# Reshaping a minibinder against S-adenosylmethionine decarboxylase

The target is S-adenosylmethionine decarboxylase from Flavobacteriaceae, or possibly one domain of it: MEKKLNYTEVQPQMFHYETWVDTANENILKDLLEKIIISSGFTVVSFSEHYFPVKGYTCIWLLAESHVALHTFPEKETSFVQVSSCNSEKLELFKQAPFLNTL

The starting design is an 85-residue helical minibinder: SALIDFLERVEEVLGDSEYADEIAGKFIDIFFAVLLGDAEEAEELIEELEELREEIIEKSDDEEFAEYVEDFVDEFIEKAREALQ

The site on the target includes a helical stretch bearing I28, D31, L32, K35, I36, S39 and S40, with T23 and N25 in the loop before it. It also takes in helical L93 and Q96 and the tail from A97 to L103. The binder meets this surface mainly with its first two helices.

None of these binders has been made or assayed; all structures and binding effects are predictions. Each mutant is built from, and compared with, the best design so far, called the parent sequence. Swaps are always in the binder.

## 1. L3→F and F32→Y

In helix 1, L3 grazes target L32; in helix 2, F32 rests on target S39 and L93. Do L3→F and F32→Y make a better or a worse binder?

Result: A better binder is predicted, and it becomes the parent sequence. F3 lies against target P98 and F99. Y32 keeps the old contacts, adds target A97, and hydrogen-bonds to S40 and the L93 backbone. A larger nonpolar surface and a well-placed hydroxyl could each help.

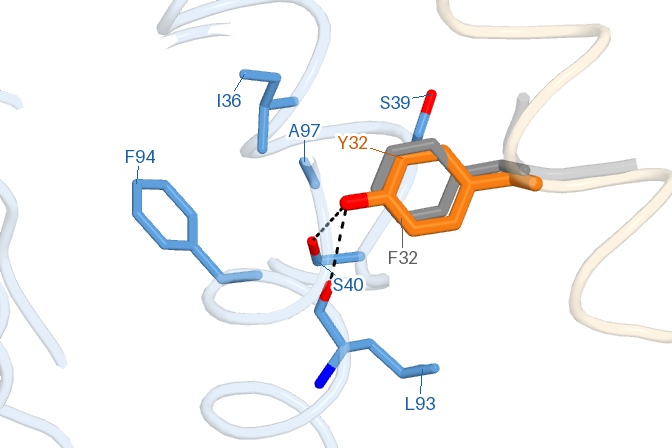
F32→Y near target S39, S40, L93 and A97, with the old side chain gray, the new one orange and target residues blue. In every panel, a dashed line is a polar contact in that particular model; the discussion ignores those that don't recur across predictions.

## 2. L35→R and F76→L

L35, in helix 2, leans on target Q96, while F76, in helix 4, brushes target F99. What would you expect from L35→R with F76→L?

Result: Expect much weaker binding. R35 hydrogen-bonds to target Q96, but L76 makes no lasting target contact. Replacing nonpolar packing with a charged group may be costly, as may shrinking residue 76.

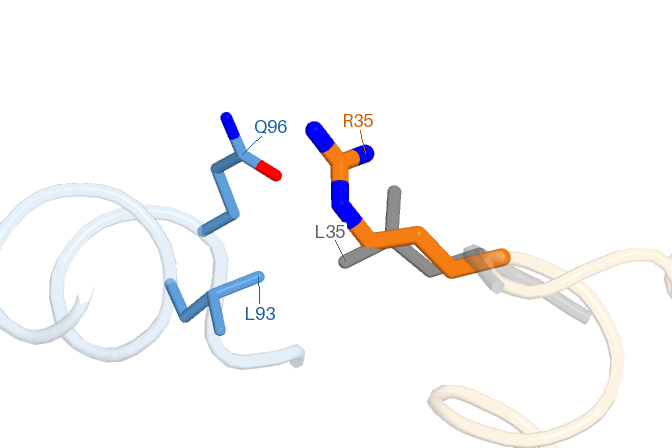
L35→R beside target L93 and Q96.

## 3. I4→V

I4, in helix 1, sits against target T23. What consequence does I4→V have for binding?

Result: Predicted binding becomes weaker. V4 still meets T23, although binder F3 loses target P98. The shorter side chain may support this end of the helix less well.

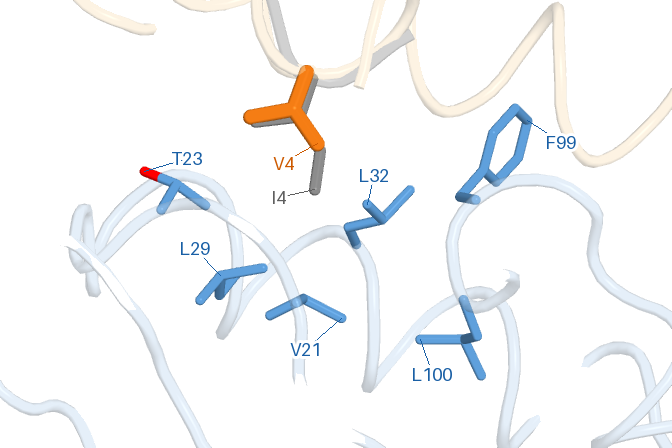
I4→V near target V21, T23 and F99.

## 4. F3→H and L7→I

F3 covers target P98 and F99, and L7, one turn along, touches target I28. What verdict would you give F3→H with L7→I?

Result: Unfavourable; modelled binding goes down. Both positions keep their partners, and I7 adds target F99, but binder Y32 loses its bond to target S40. Polar histidine may suit this greasy patch poorly, or branched isoleucine may strain the helix.

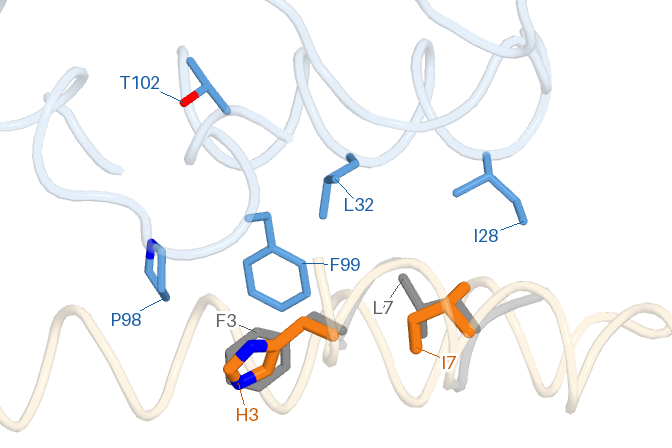
F3→H and L7→I near target I28, P98 and F99.

## 5. F27→I

F27, in helix 2, lies against target F99. Does F27→I improve or worsen the binder?

Result: Neither; the prediction stays comparable, and the parent sequence is kept. I27 loses target F99, and binder Y32 loses its bond to target S40, so neither contact seems essential.

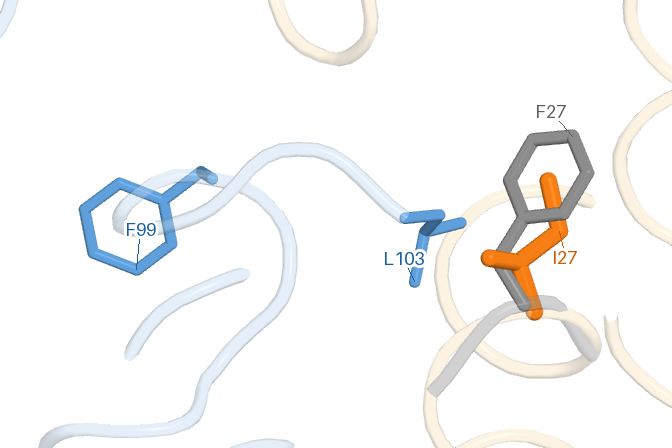
F27→I near target F99 and L103.

## 6. I28→L and F31→L

In helix 2, I28 nestles among target L32, K35, I36 and F99, while F31 spans target Q96 to F99. What should happen with I28→L and F31→L?

Result: Binding is expected to be far weaker. L28 loses target L32, and L31 retains only target P98. Losing the broad aromatic face is a plausible cause, though the swaps are not separated.

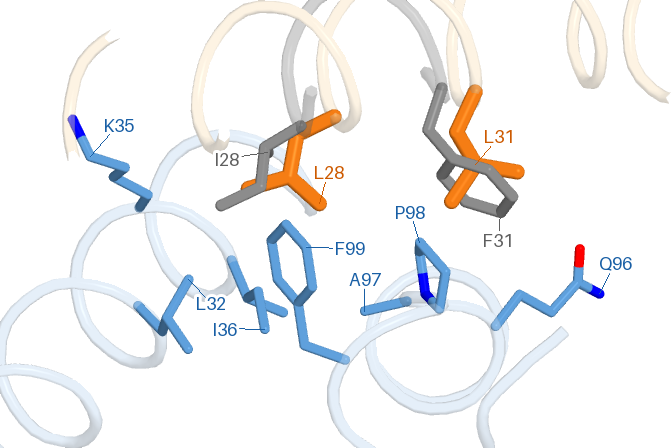
I28→L and F31→L among target L32, K35, I36 and Q96 to F99.

## 7. D21→N

D21, in helix 2, presses against target D31, another negative charge. How does D21→N affect binding?

Result: Computed binding becomes stronger, and this mutant becomes the parent sequence. N21 stays against D31, and its backbone hydrogen-bonds to target K35. The neutral amide probably relieves repulsion while preserving shape.

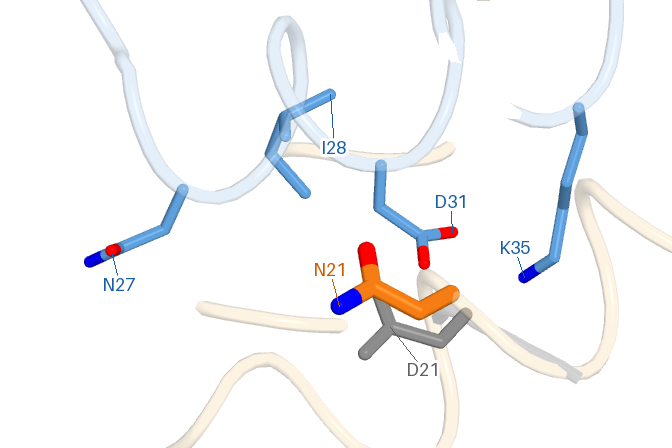
D21→N near target D31 and K35.

## 8. E11→L and L35→P

E11, in helix 1, hydrogen-bonds to target N25 and touches I28; L35 rests on target Q96. How would you judge E11→L with L35→P?

Result: Very unfavourable; predicted binding falls sharply. L11 only skims its former partners, and P35 loses steady contact. Leucine's side chain cannot hydrogen-bond, and proline may distort helix 2.

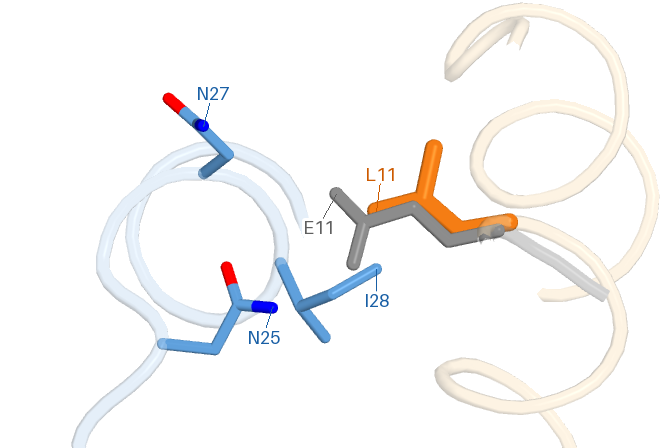
E11→L near target N25 and I28.

## 9. N21→E and E22→Y

N21 touches target D31 and bonds through its backbone to K35, which binder E22 hardly reaches. Is the binder better or worse with N21→E and E22→Y?

Result: Much worse, by prediction. E21 puts a negative charge back beside target D31 and loses the backbone bond, while Y22 finds no stable partner. Renewed repulsion fits mutant 7, but the tyrosine may contribute.

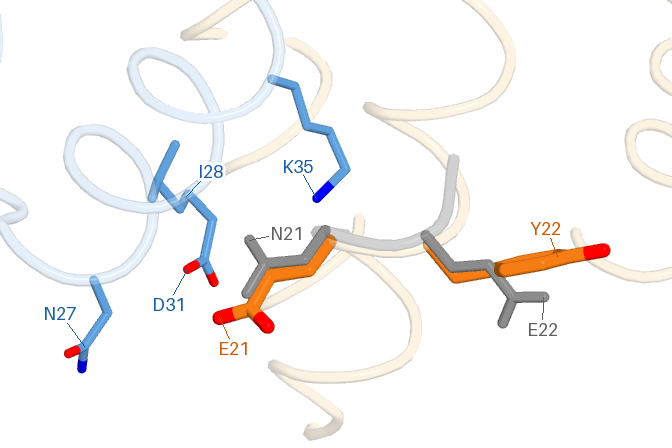
N21→E and E22→Y near target D31 and K35.

## 10. Y32→L

Y32 contacts target S39, L93 and A97, hydrogen-bonding to S40 and the L93 backbone. What would you expect from Y32→L?

Result: Expect far weaker binding. L32 of the binder keeps target S39 and L93 but loses A97 and both hydrogen bonds. This spot apparently favors a long aromatic side chain with a polar tip.

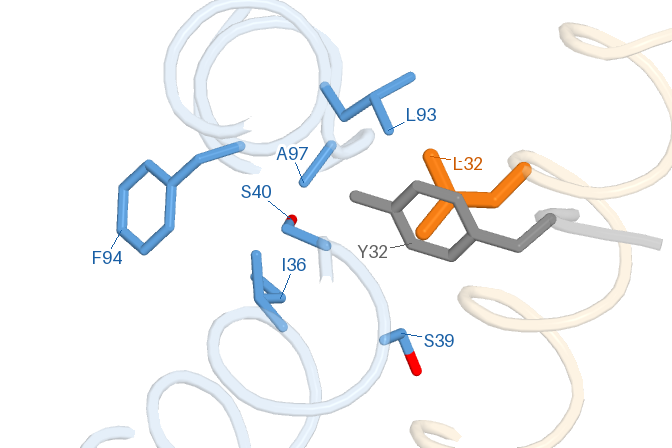
Y32→L near target S39, S40, L93 and A97.

## 11. E8→R

E8, in helix 1, hydrogen-bonds to target T23 and lies against I28. What does E8→R do to binding?

Result: Modelled binding becomes weaker. R8 forms a salt bridge with target E77 but gives up both original contacts. An exposed ion pair probably cannot repay that loss.

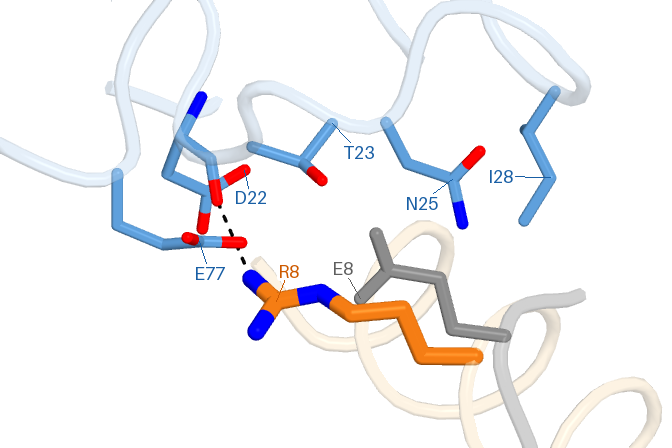
E8→R near target T23, I28 and E77.

## 12. E11→Q and F27→W

E11 engages target N25 and I28, and F27 meets target F99. What is your verdict on E11→Q with F27→W?

Result: Unfavourable; computed binding drops. Q11 preserves both contacts, whereas W27 merely brushes target P98, and binder F3 also loses target F99. Tryptophan's bulk may disturb that cluster, though the lost charge at position 11 could matter too.

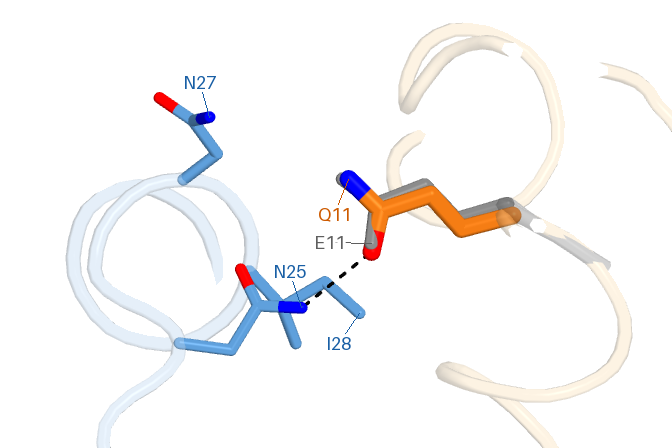
E11→Q near target N25 and I28.

## 13. I28→V and I30→V

I28 touches target L32, K35, I36 and F99; I30, also in helix 2, has no regular target contact. Do I28→V and I30→V give a better or a worse binder?

Result: A better one is predicted, and it becomes the parent sequence. V28 keeps all but target L32, and V30 stays off the interface. Binder F3 now packs against target L103, their backbones hydrogen-bonding. Trimming may let the partners settle differently, but neither swap can be credited alone.

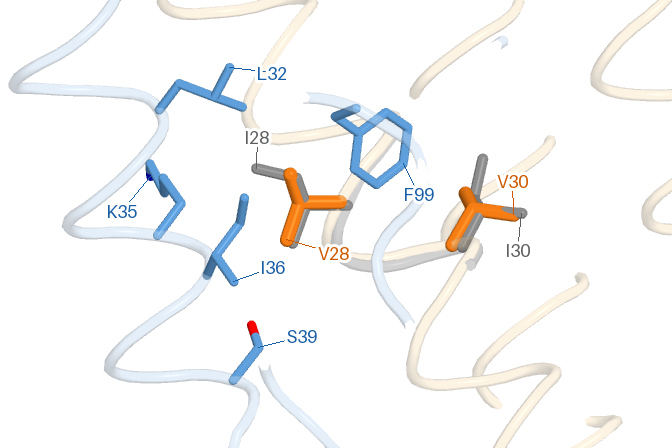
I28→V and I30→V, with target L32, K35, I36 and F99.

## 14. F3→M and F72→V

F3 now contacts target L32, F99 and L103, while F72, in helix 4, makes no steady target contact. What do you anticipate from F3→M with F72→V?

Result: Expect weaker binding. M3 retains only target F99, and the backbone bonds to L103 disappear. Flexible methionine may fill the space less well, and V72 could loosen the binder's own packing.

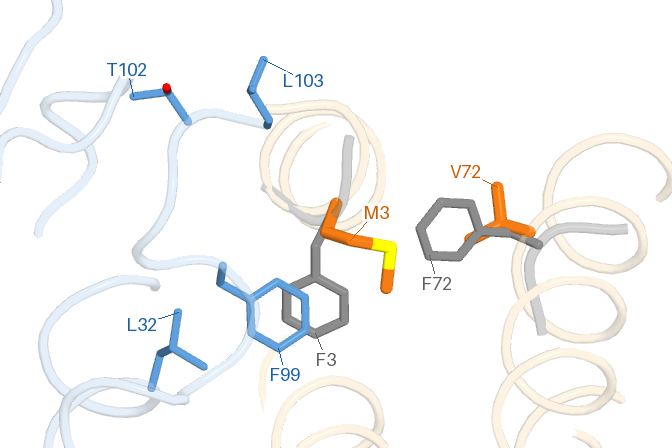
F3→M and F72→V, with target L32, F99 and L103.

## 15. E11→P

E11 still bonds to target N25 and rests on I28. What follows from E11→P?

Result: Predicted binding weakens. P11 holds neither contact. Proline offers no polar side chain and probably disrupts helix 1.

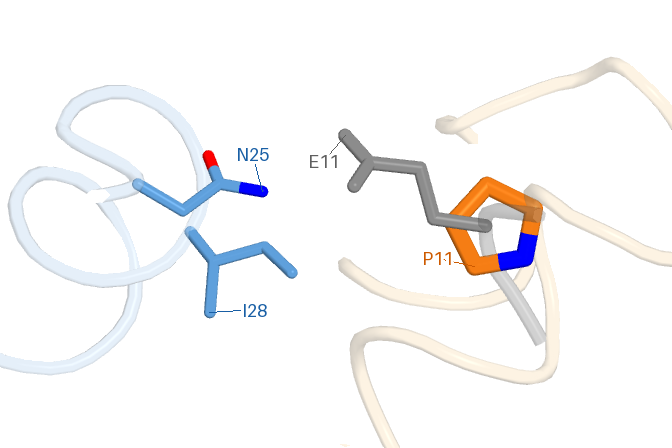
E11→P near target N25 and I28.

## 16. E8→Y and N21→D

E8 engages target T23 and I28, and N21 touches target D31. How would you rate E8→Y with N21→D?

Result: Unfavourable; modelled binding declines. Y8 keeps both contacts and adds target N25, but binder E11 loses its hold on N25 and I28. D21 again faces a like charge. Crowding and repulsion may both contribute.

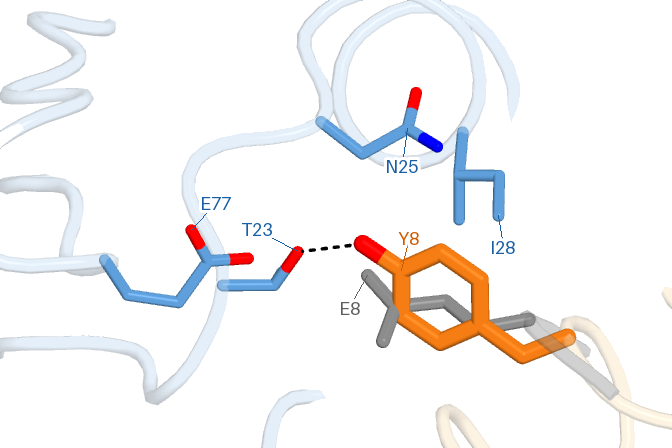
E8→Y near target T23, N25 and I28.

## 17. F3→I and F31→S

F3 meets target L32, F99 and L103, and F31 covers target Q96 to F99. Would F3→I with F31→S help or harm the binder?

Result: The prediction is a worse binder. I3 touches target P98 and L103, and S31 only P98. Binder positions 3, 27, 28 and 31 all lose target F99, suggesting that the nonpolar cluster depends on one or both rings.

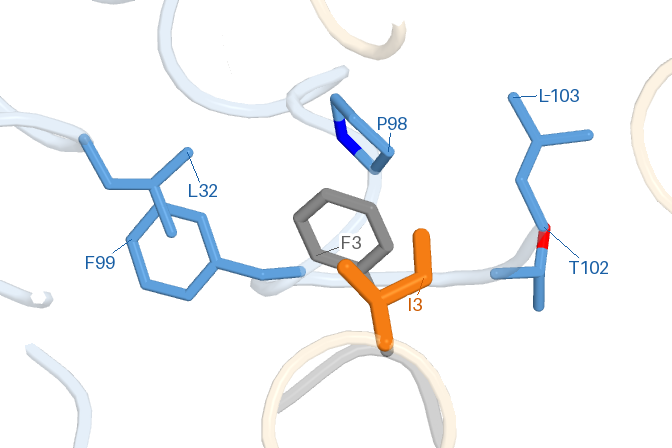
F3→I near target P98, F99 and L103.

## 18. F3→Y

F3 packs against target L32, F99 and L103, with a backbone bond to L103. What would you expect from F3→Y?

Result: Expect roughly unchanged binding; the parent sequence stays. Y3 lies on target P98 and F99, and the backbone bonds to L103 are lost. A six-membered aromatic ring against F99 may matter more than those bonds.

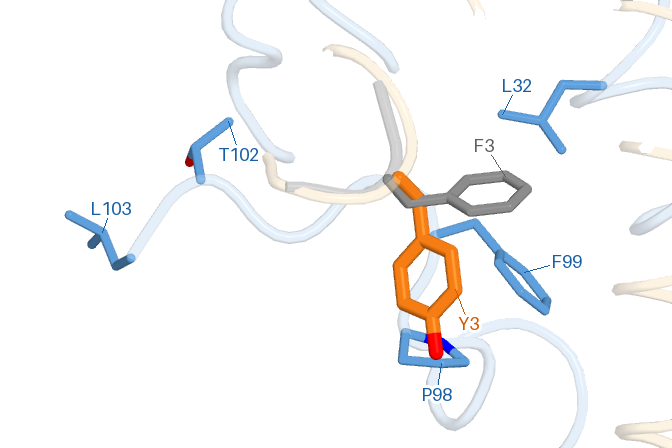
F3→Y near target P98, F99 and L103.

## 19. G25→E

G25, in helix 2, scarcely touches target K35. What consequence does G25→E have?

Result: Essentially none; predicted binding is unchanged, and the swap is not kept. E25 contacts target K35 but also the like-charged D31, so gains and repulsion may cancel.

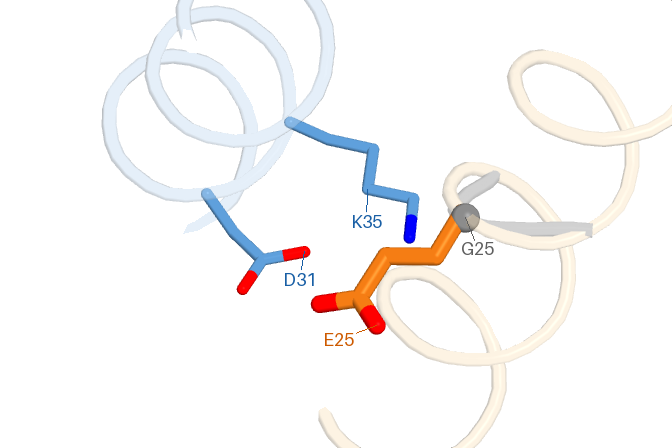
G25→E near target D31 and K35.

## The final design

Mutant 13 is the best overall, carrying L3→F, D21→N, I28→V, I30→V and F32→Y. It is predicted to bind far better than the start, with a confidently modelled interface.

Its sequence is: SAFIDFLERVEEVLGDSEYANEIAGKFVDVFYAVLLGDAEEAEELIEELEELREEIIEKSDDEEFAEYVEDFVDEFIEKAREALQ

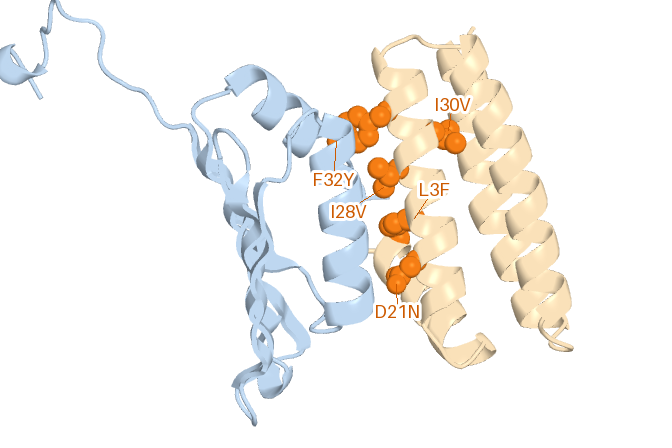
The final complex, with the target pale blue, the binder pale orange and side chains that differ from the start as orange spheres.

## What this target wants

The predictions favor a nonpolar cluster around target F99, with phenylalanine or tyrosine at binder position 3, phenylalanine at 31 and a compact branched residue such as valine at 28. Position 27 tolerates isoleucine. Binder position 32 favors tyrosine, which reaches target S40 and the L93 backbone.

Along helix 1, the predictions favor isoleucine over valine at 4, and glutamates at 8 and 11 to hydrogen-bond with target T23 and N25. Binder position 21 does best with neutral asparagine beside target D31. Leucines at 7 and 35 are worth retaining, though they were changed only in paired swaps.

The predictions argue against an acid at binder position 21, arginine at 8, proline in the interface helices, and giving up the aromatic rings at 3, 31 or 32. Apart from position 32, the evidence for those rings comes from paired swaps and is less certain.